Mutating an antibody Fv against a stress responsive A/B barrel domain

The target was a stress responsive A/B barrel domain protein from an unclassified Candidatus Fermentibacteria bacterium. Its site was mostly helical, with one stretch running from Arg25 to Leu33 and another from Pro77 to Ser88, joined by the loop residues Arg11 and Arg36.

Target sequence: MVRHVVMWKVRESGEPGAGPVNALRVKRALESLNGRIPGLKRLEVSVGRSSQPESSEIVLFSEFESMEALEGYREHPAHTAVLPIVRSVCSERRGVDYETD

Starting Fv: VH: DVQLQESGPSLVKPSQTLSLTCSVTGDSITSDNWSWIRKFPGNRLEYMGFVFYNGLLFYNPSLKSRISITRDTSKNQYYLDLNSVTTEDTATYYCANIAGDYWGQGTLVTVSA VL: DIVLTQSPATLSVTPGNSVSLSCRASQSIEKQLHWYQQKSHESPRLLIKYAKKLESGIPSRFSGSGSGTDFTLSINSVETEDFGMYFCQQAFEAPLTFGGGTKLEIK

Predicted complex (target, then binder):
Amino acid sequence: MVRHVVMWKVRESGEPGAGPVNALRVKRALESLNGRIPGLKRLEVSVGRSSQPESSEIVLFSEFESMEALEGYREHPAHTAVLPIVRSVCSERRGVDYETD
Amino acid sequence: DVQLQESGPSLVKPSQTLSLTCSVTGDSITSDNWSWIRKFPGNRLEYMGFVFYNGLLFYNPSLKSRISITRDTSKNQYYLDLNSVTTEDTATYYCANIAGDYWGQGTLVTVSA
Amino acid sequence: DIVLTQSPATLSVTPGNSVSLSCRASQSIEKQLHWYQQKSHESPRLLIKYAKKLESGIPSRFSGSGSGTDFTLSINSVETEDFGMYFCQQAFEAPLTFGGGTKLEIK
């Protein structure tokens, strides 16, 4: 099993309430990849809550059968099609890939 | 062979709704992601919005509450509605997949009184 | 929105000569830039994806270069069928945007 974990911040918007709405759009876009990517076991996106004036955070957790499946995911047309939406909402991407038993 | 064809009126009056249909043949619209693009006089191109295979929508903020994109998977068609048009909406309208591999032939829509 | 600035607006060339068309992005778009050709009364035709990847069926006299903010489409030995409009398009961030175009015309 290979796990792919990515975190982002949500960009500041001039529209009141736009941040949470935009975070949900990213969640829906990324979770739509379930069932479409060979070797993807699960992919879930969670939107962080914040009681501070700081930006909302988004985390993607995914598991793949193998490193080959993860590399296929990166190049898969369904994945590349959602990236412009993710980039329009999110900033400060940080990610880690690791193997598990 | 995927083919796209735009259809709809060529003349629309100001303040009315412009409505266009894109008919897709050769593949299911649930197998790709689809867009509406327009070309103004003077050769400026604008992405208006797109619909993903699962129905997720994105609209250009410049068109905001005026634009609606819908689809009918049983007819293998997707649609553009642009409300409250003005003469500045006069353009050639294209349907295309987001990747840019397939384009319709384009349809000129003139907004005039 | 990411603004793409194409220059020159019009480029006059004698067939057989080589040309370069410029596209500059208002921020880094990495390699997420595509080039289109549009001839009169035709739909846009995808030439190059991801700055450098030539699409199937496009003549090898077309090539692309650049990354980040500065991109170039090169046509080596222009042929009469190459005259028309050329647009760059970014696929980095929604809304997707086009450049203003370069008209390639016969000198």

Every structure and outcome here was computed, and none was measured. Numbering is sequential along each chain. Antibody residues are marked VH or VL, and unmarked residues belong to the target.

At the start, VH CDR-H2 lay against Ala29, Ser32, Arg36, Ala81, Val82 and Ile85, while VL CDR-L3 met Arg11, Pro84, Arg87 and Ser88. Each round was compared with the parent sequence, the best design up to that point.

Round 1 combined VH Y53F with VL Q32D. VH Tyr53 had rested on Arg36 and hydrogen-bonded to it and to the Ser32 backbone, while VL Gln32, in CDR-L1, only grazed Arg87. The variant ranked higher and became the parent sequence. VH Phe53 packed on Ser32 and Arg36 without the hydroxyl, and VL Asp32 formed a salt bridge with Arg87. The charge pairing plausibly helped, though the two effects were not separated.

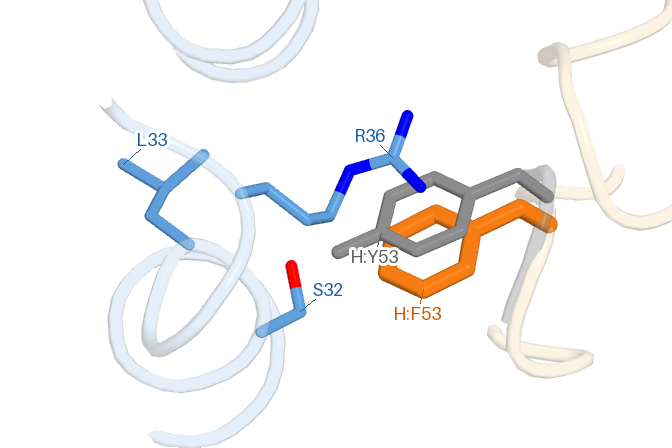
VH Y53F beside Ser32, Leu33 and Arg36, with the old side chain gray, the new one orange and target residues blue. These views use one predicted model apiece and draw its polar contacts as dashes; the text follows the consensus of the predictions, so the two can differ.

Round 2 introduced VH S31Q, in CDR-H1, and VL F92I. VH Ser31 had brushed Arg36, and VL Phe92 had packed on Arg87 and bonded to it through its backbone. This pair ranked far lower. No reliable complex emerged, so any explanation is tentative, but a branched isoleucine may replace a flat ring poorly against arginine.

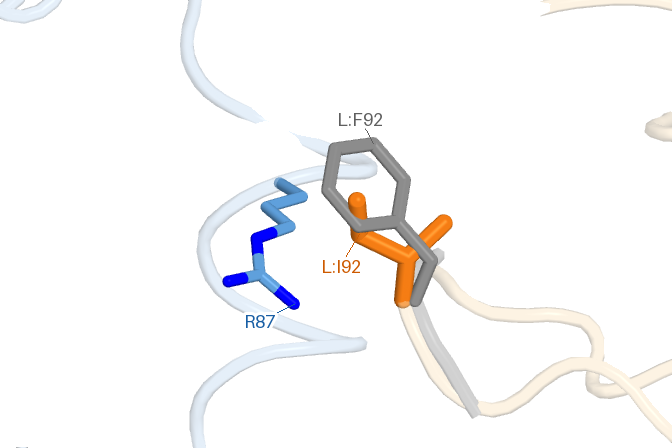
VL F92I near Arg87, overlaid on the parent's pose.

In round 3, VH F52M and F53Y accompanied VL D32K. VH Phe52 had covered Ala81, Val82 and Ile85, VH Phe53 had lain on Ser32 and Arg36, and VL Asp32 had paired with Arg87. The design ranked lower. VH Met52 reached only Val82, VH Tyr53 hydrogen-bonded to Ser32, and VL Lys32 put a positive charge beside Arg87. Trading attraction for repulsion was a likely cost.

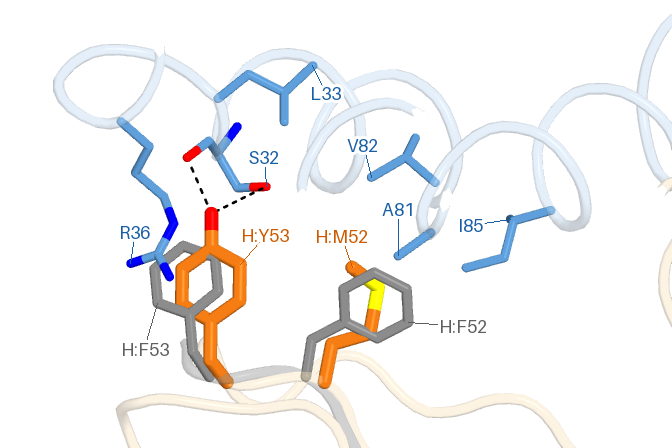
VH F53Y and F52M with Ser32, Leu33, Arg36, Ala81, Val82 and Ile85.

Round 4 tried VH D32N, VH F52L and VL A91S. VH Asp32 had no lasting contact, VH Phe52 spanned Ala81, Val82 and Ile85, and VL Ala91 skimmed Pro84 and Arg87. Together they ranked higher, and all three were carried forward. VH Leu52 packed only on Ile85, while the other two positions engaged no more than before. The contacts did not explain the gain.

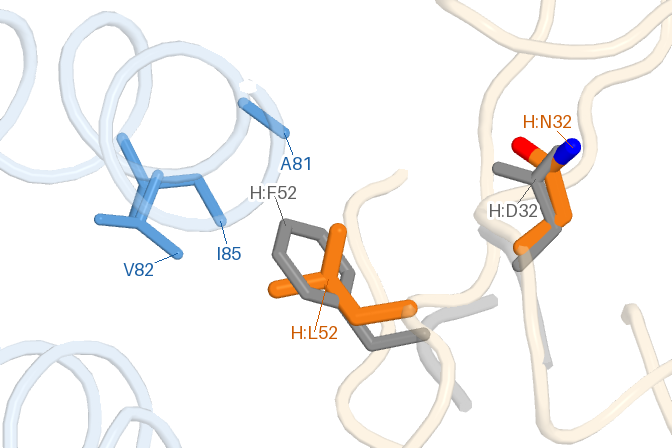
VH F52L and D32N shown with Ala81, Val82 and Ile85.

Round 5 paired VH F53Y with VL F92N, changing the rings that lay on Ser32 and Arg36 and on Arg87, respectively. The result ranked below the parent sequence. VH Tyr53 added a bond to the Ser32 backbone, VL Asn92 kept the backbone bond and contact with Arg87, and VL Glu30 gained a salt bridge to that arginine. These polar additions may not have made up for the broad surface of VL Phe92.

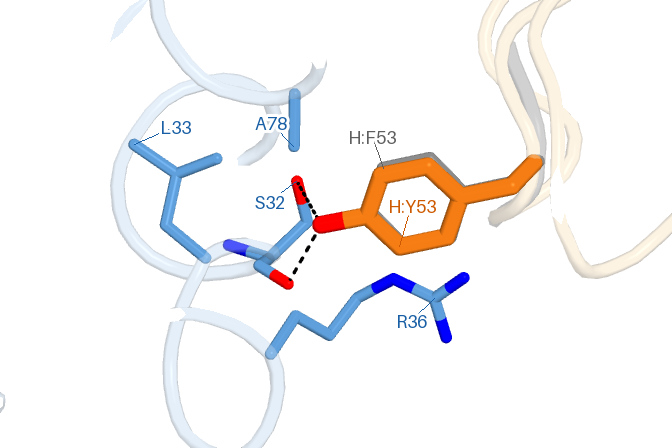
VH F53Y among Ser32, Leu33, Arg36 and Ala78.

VH N54D and VL F92L made up round 6. VH Asn54 had touched and hydrogen-bonded to Ser32, and VL Phe92 had held Arg87. The variant ranked far lower. Its placement on the target was uncertain, leaving it unclear whether the new charge, the missing ring or both were responsible.

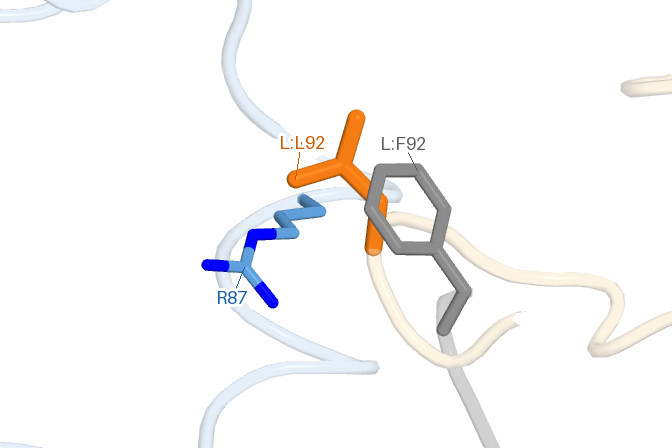
VL F92L next to Arg87.

Round 7 put VL F92L together with VH F50L, replacing phenylalanines that packed on Arg87 and Ile85, respectively. It ranked lower. VL Leu92 still touched Arg87 but lost the backbone bond, and VH Leu50 made no stable contact, although VH Phe58 now met Ile85 and VH Asn33 met Ala81. Leucine was probably too short to do the job of VH Phe50.

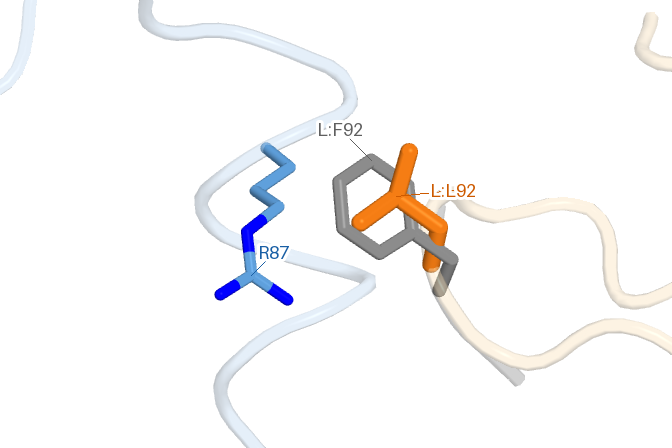
VL F92L and the target's Arg87.

Round 8 tested VL E93Y alone. The glutamate had formed a salt bridge with Arg11 and packed on Arg87 and Ser88. This one mutation ranked far lower. VL Tyr93 retained only the Arg87 contact, suggesting that the charge pair with Arg11 was an anchor that a neutral ring could not replace.

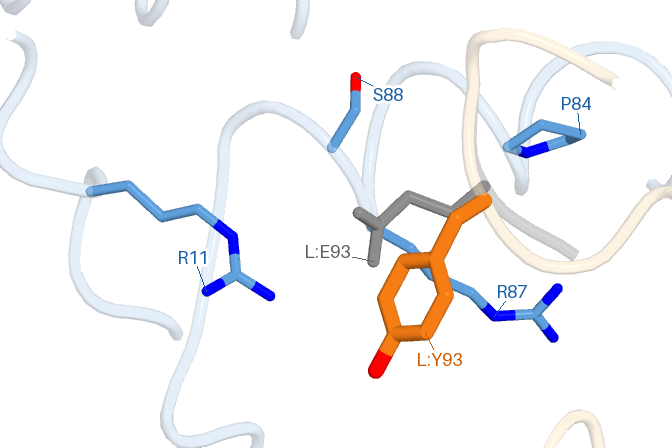
VL E93Y with Arg11, Pro84, Arg87 and Ser88.

Round 9 restored two starting residues through VH F53Y and VL S91A. VH Phe53 had packed on Ser32 and Arg36, and VL Ser91 lay at the fringe of Pro84 and Arg87. The ranking was essentially unchanged, and the parent sequence stayed. VH Tyr53 hydrogen-bonded to Ser32 and packed on Arg36, while VL Ala91 remained marginal. Unless the effects canceled, neither hydroxyl mattered much, which points to the accompanying mutations in rounds 1, 3 and 5.

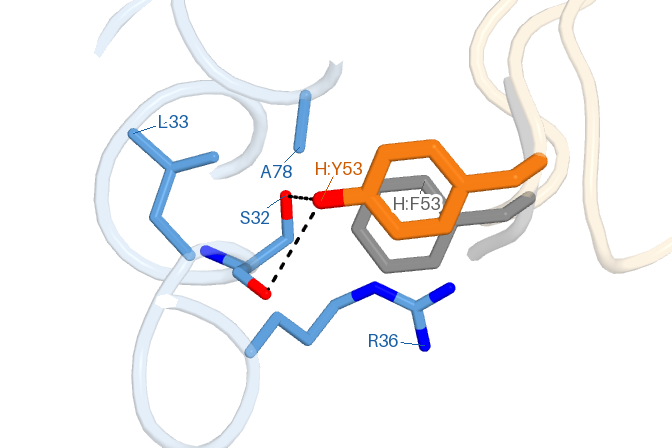
VH F53Y near Ser32, Leu33, Arg36 and Ala78.

Round 10 brought together VH N54S, VL S91F and VL L96T. VH Asn54 had bonded to Ser32, VL Ser91 had grazed Pro84 and Arg87, and VL Leu96 had packed on Pro84. The combination ranked far lower. VH Ser54 and VL Thr96 scarcely reached their partners, and VL Phe91 gained no contact for its bulk. Thinner cover on Pro84 or crowding by the ring could have contributed.

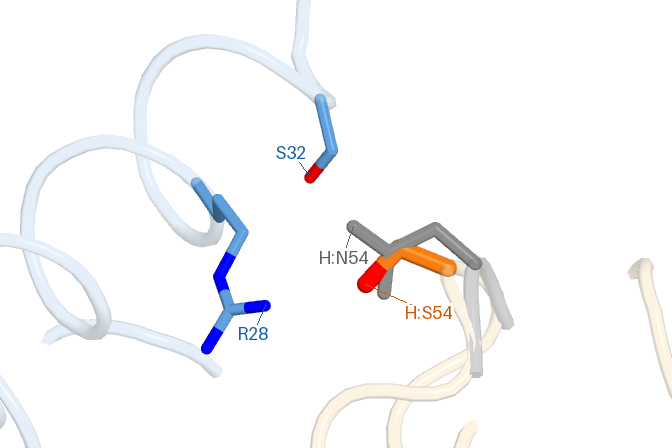
VH N54S beside Arg28 and Ser32.

In round 11 the mutations were VH F53S, VL E93D and VL A94S. VH Phe53 had lain on Ser32 and Arg36, VL Glu93 had bridged to Arg11, and VL Ala94 had packed on Pro84 with a backbone-to-backbone hydrogen bond. The design ranked far lower and yielded no dependable binding mode. Removing the ring, shortening the acid's reach and adding polarity beside proline were all plausible causes.

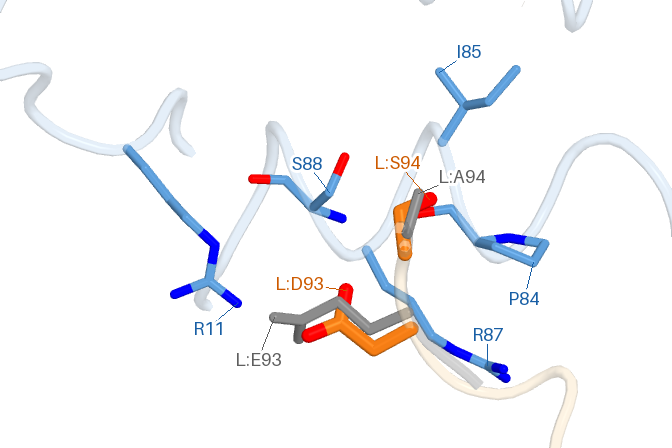
VL E93D and A94S with Arg11, Pro84, Ile85, Arg87 and Ser88.

Round 12 made VH N54S by itself, replacing the asparagine that packed on and hydrogen-bonded to Ser32. It ranked higher and became the parent sequence. VH Ser54 hardly touched Ser32, but VH Phe53 gained contact with Leu33 and Ala78, and the VH Thr30 backbone bonded to Arg36. The smaller side chain may have let its neighbors settle closer. The loss in round 10 therefore probably came from the VL mutations.

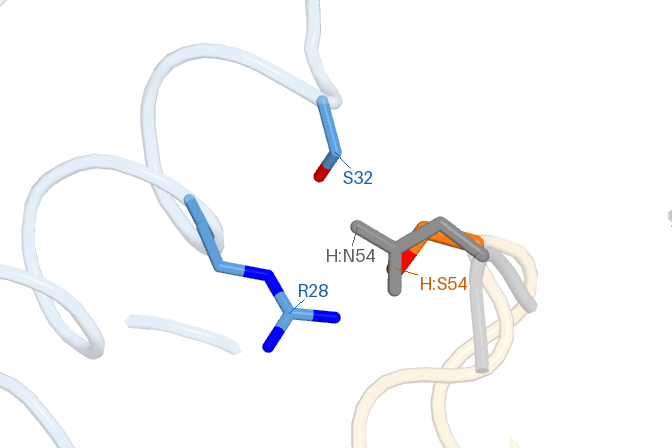
VH N54S with Arg28 and Ser32.

Round 13 combined VH F58Y, VL E55Q and VL F92Y. VH Phe58 had brushed Arg25, VL Glu55 in CDR-L2 had no regular partner, and VL Phe92 had lain on Arg87. The variant ranked level with the parent sequence and was not kept. The first two positions stayed peripheral, and VL Tyr92 preserved both the packing and the backbone bond, consistent with either aromatic ring serving there.

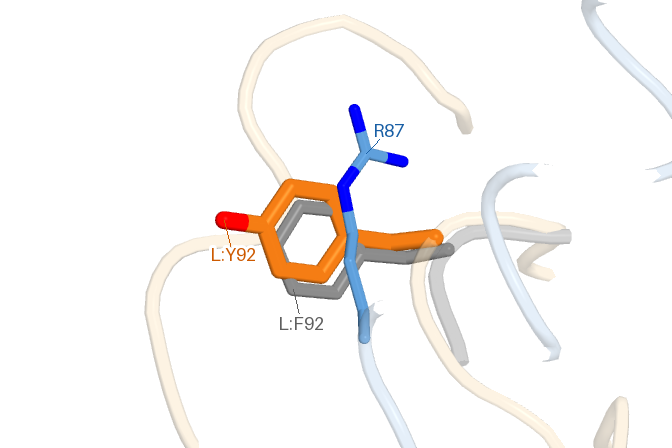
VL F92Y alongside Arg87.

Round 14 introduced VH L56E and VL F92D, at residues that had packed on Ala29 and Arg87, respectively. The pair ranked lower. VH Glu56 touched Arg25 and Ala29 without forming a salt bridge, and VH Leu52 gained Ala81 and Val82. VL Asp92 kept the backbone bond and exchanged packing for a salt bridge with Arg87. Charges are costly to strip of water, and these may not have repaid the lost nonpolar surface.

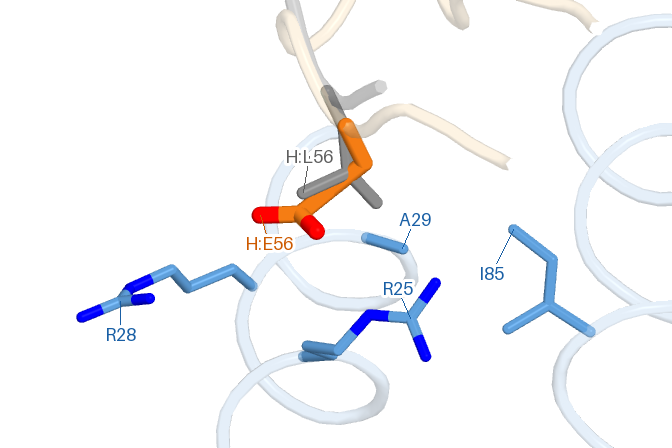
VH L56E with Arg25, Arg28, Ala29 and Ile85.

VH F50V and F58Q came in round 15. VH Phe50 had packed on Ile85, and VH Phe58 had just reached Arg25. The design ranked far lower, and its docking could not be trusted. As in round 7, a smaller residue at VH position 50 may have left Ile85 uncovered, though the second lost ring could also have mattered.

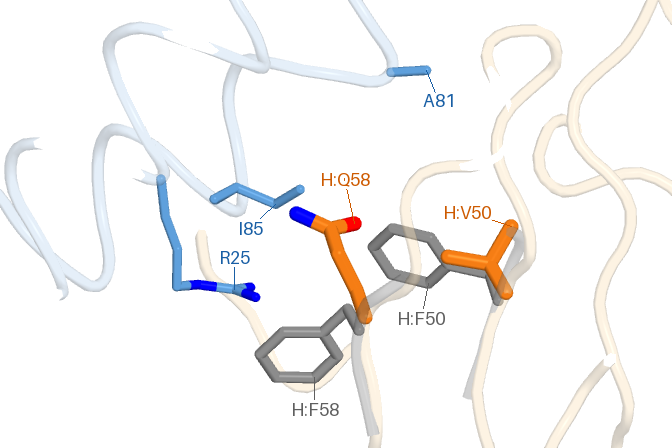
VH F58Q and F50V near Arg25, Ala81 and Ile85, overlaid on the parent's pose.

Round 16 joined VH N33G and VH I98L, the latter in CDR-H3, with VL E93Y. VH Asn33 had packed on Ala81, VH Ile98 had grazed it, and VL Glu93 had paired with Arg11. This set ranked far lower. VH Leu98 took up the Ala81 contact that VH Gly33 lost, but VL Tyr93 again touched only Arg87. Judging by round 8, that mutation could have accounted for the drop.

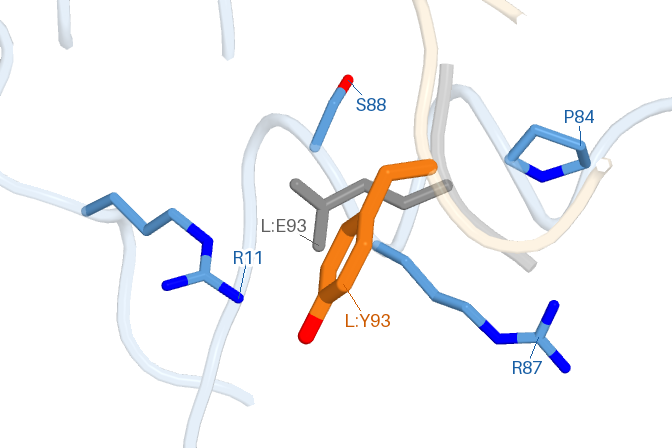
VL E93Y among Arg11, Pro84, Arg87 and Ser88.

Round 17 applied VH F50Y, VH L56P and VL Y50F. VH Phe50 had rested on Ile85 and VH Leu56 on Ala29, while VL Tyr50 had skimmed Thr80. The variant ranked far lower. Yet both VH contacts persisted, VL Phe50 packed on Thr80, VH Ser54 bonded to Ser32, and VH Phe58 met Ile85. Contacts offered no explanation, though proline may have strained CDR-H2 or the new hydroxyl may have been buried unfavorably.

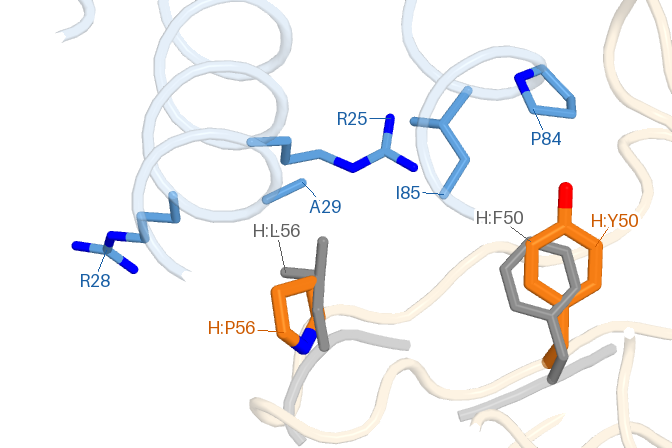
VH L56P and F50Y with Arg25, Arg28, Ala29, Pro84 and Ile85.

Round 18 made the single mutation VH N33R, where asparagine had packed on Ala81. It ranked far lower, with no convincing complex. A long, positively charged side chain probably fit poorly against this small nonpolar residue on an arginine-rich face.

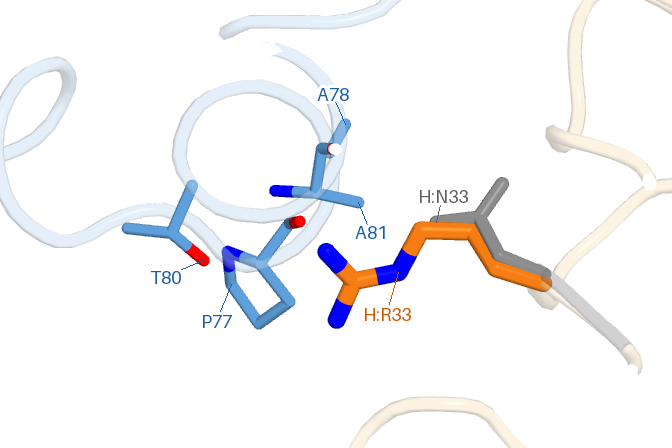
VH N33R near Pro77, Ala78, Thr80 and Ala81, overlaid on the parent's pose.

The best design overall came from round 12 and carried VH D32N, F52L, Y53F and N54S with VL Q32D and A91S. It ranked far higher than the start, and its interface was predicted with moderate confidence.

Final Fv: VH: DVQLQESGPSLVKPSQTLSLTCSVTGDSITSNNWSWIRKFPGNRLEYMGFVLFSGLLFYNPSLKSRISITRDTSKNQYYLDLNSVTTEDTATYYCANIAGDYWGQGTLVTVSA VL: DIVLTQSPATLSVTPGNSVSLSCRASQSIEKDLHWYQQKSHESPRLLIKYAKKLESGIPSRFSGSGSGTDFTLSINSVETEDFGMYFCQQSFEAPLTFGGGTKLEIK

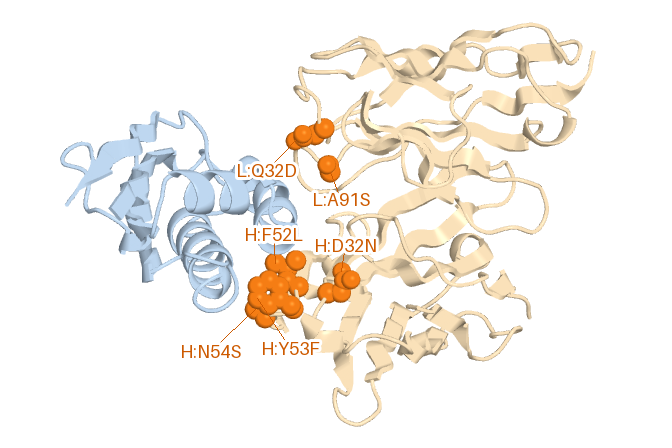
The final complex, with the target pale blue, the Fv pale orange and side chains that differ from the start as orange spheres.

The predictions favored acids at specific places on this target: glutamate at VL 93 for Arg11 and, less directly tested, aspartate at VL 32 for Arg87. They also favored a phenylalanine or tyrosine at VL 92 against Arg87, with VL Ala94 and Leu96 covering Pro84. On VH, the preferred arrangement had Phe50 on Ile85, Leu56 on Ala29, a compact Asn33 on Ala81, and an aromatic ring at 53 across Ser32, Leu33, Arg36 and Ala78, beside a small serine at 54. Backbone bonds from VH Thr30 to Arg36 and VH Leu57 to Arg25 completed the modelled interface.

The predictions argued against losing the acid at VL 93 or placing arginine at VH 33, each tested alone. Evidence from combined mutations also discouraged lysine beside Arg87, smaller residues at VH 50 and nonaromatic ones at VL 92. Extra hydrogen bonds or salt bridges were no assurance of better predicted binding, especially when they came at the expense of packing.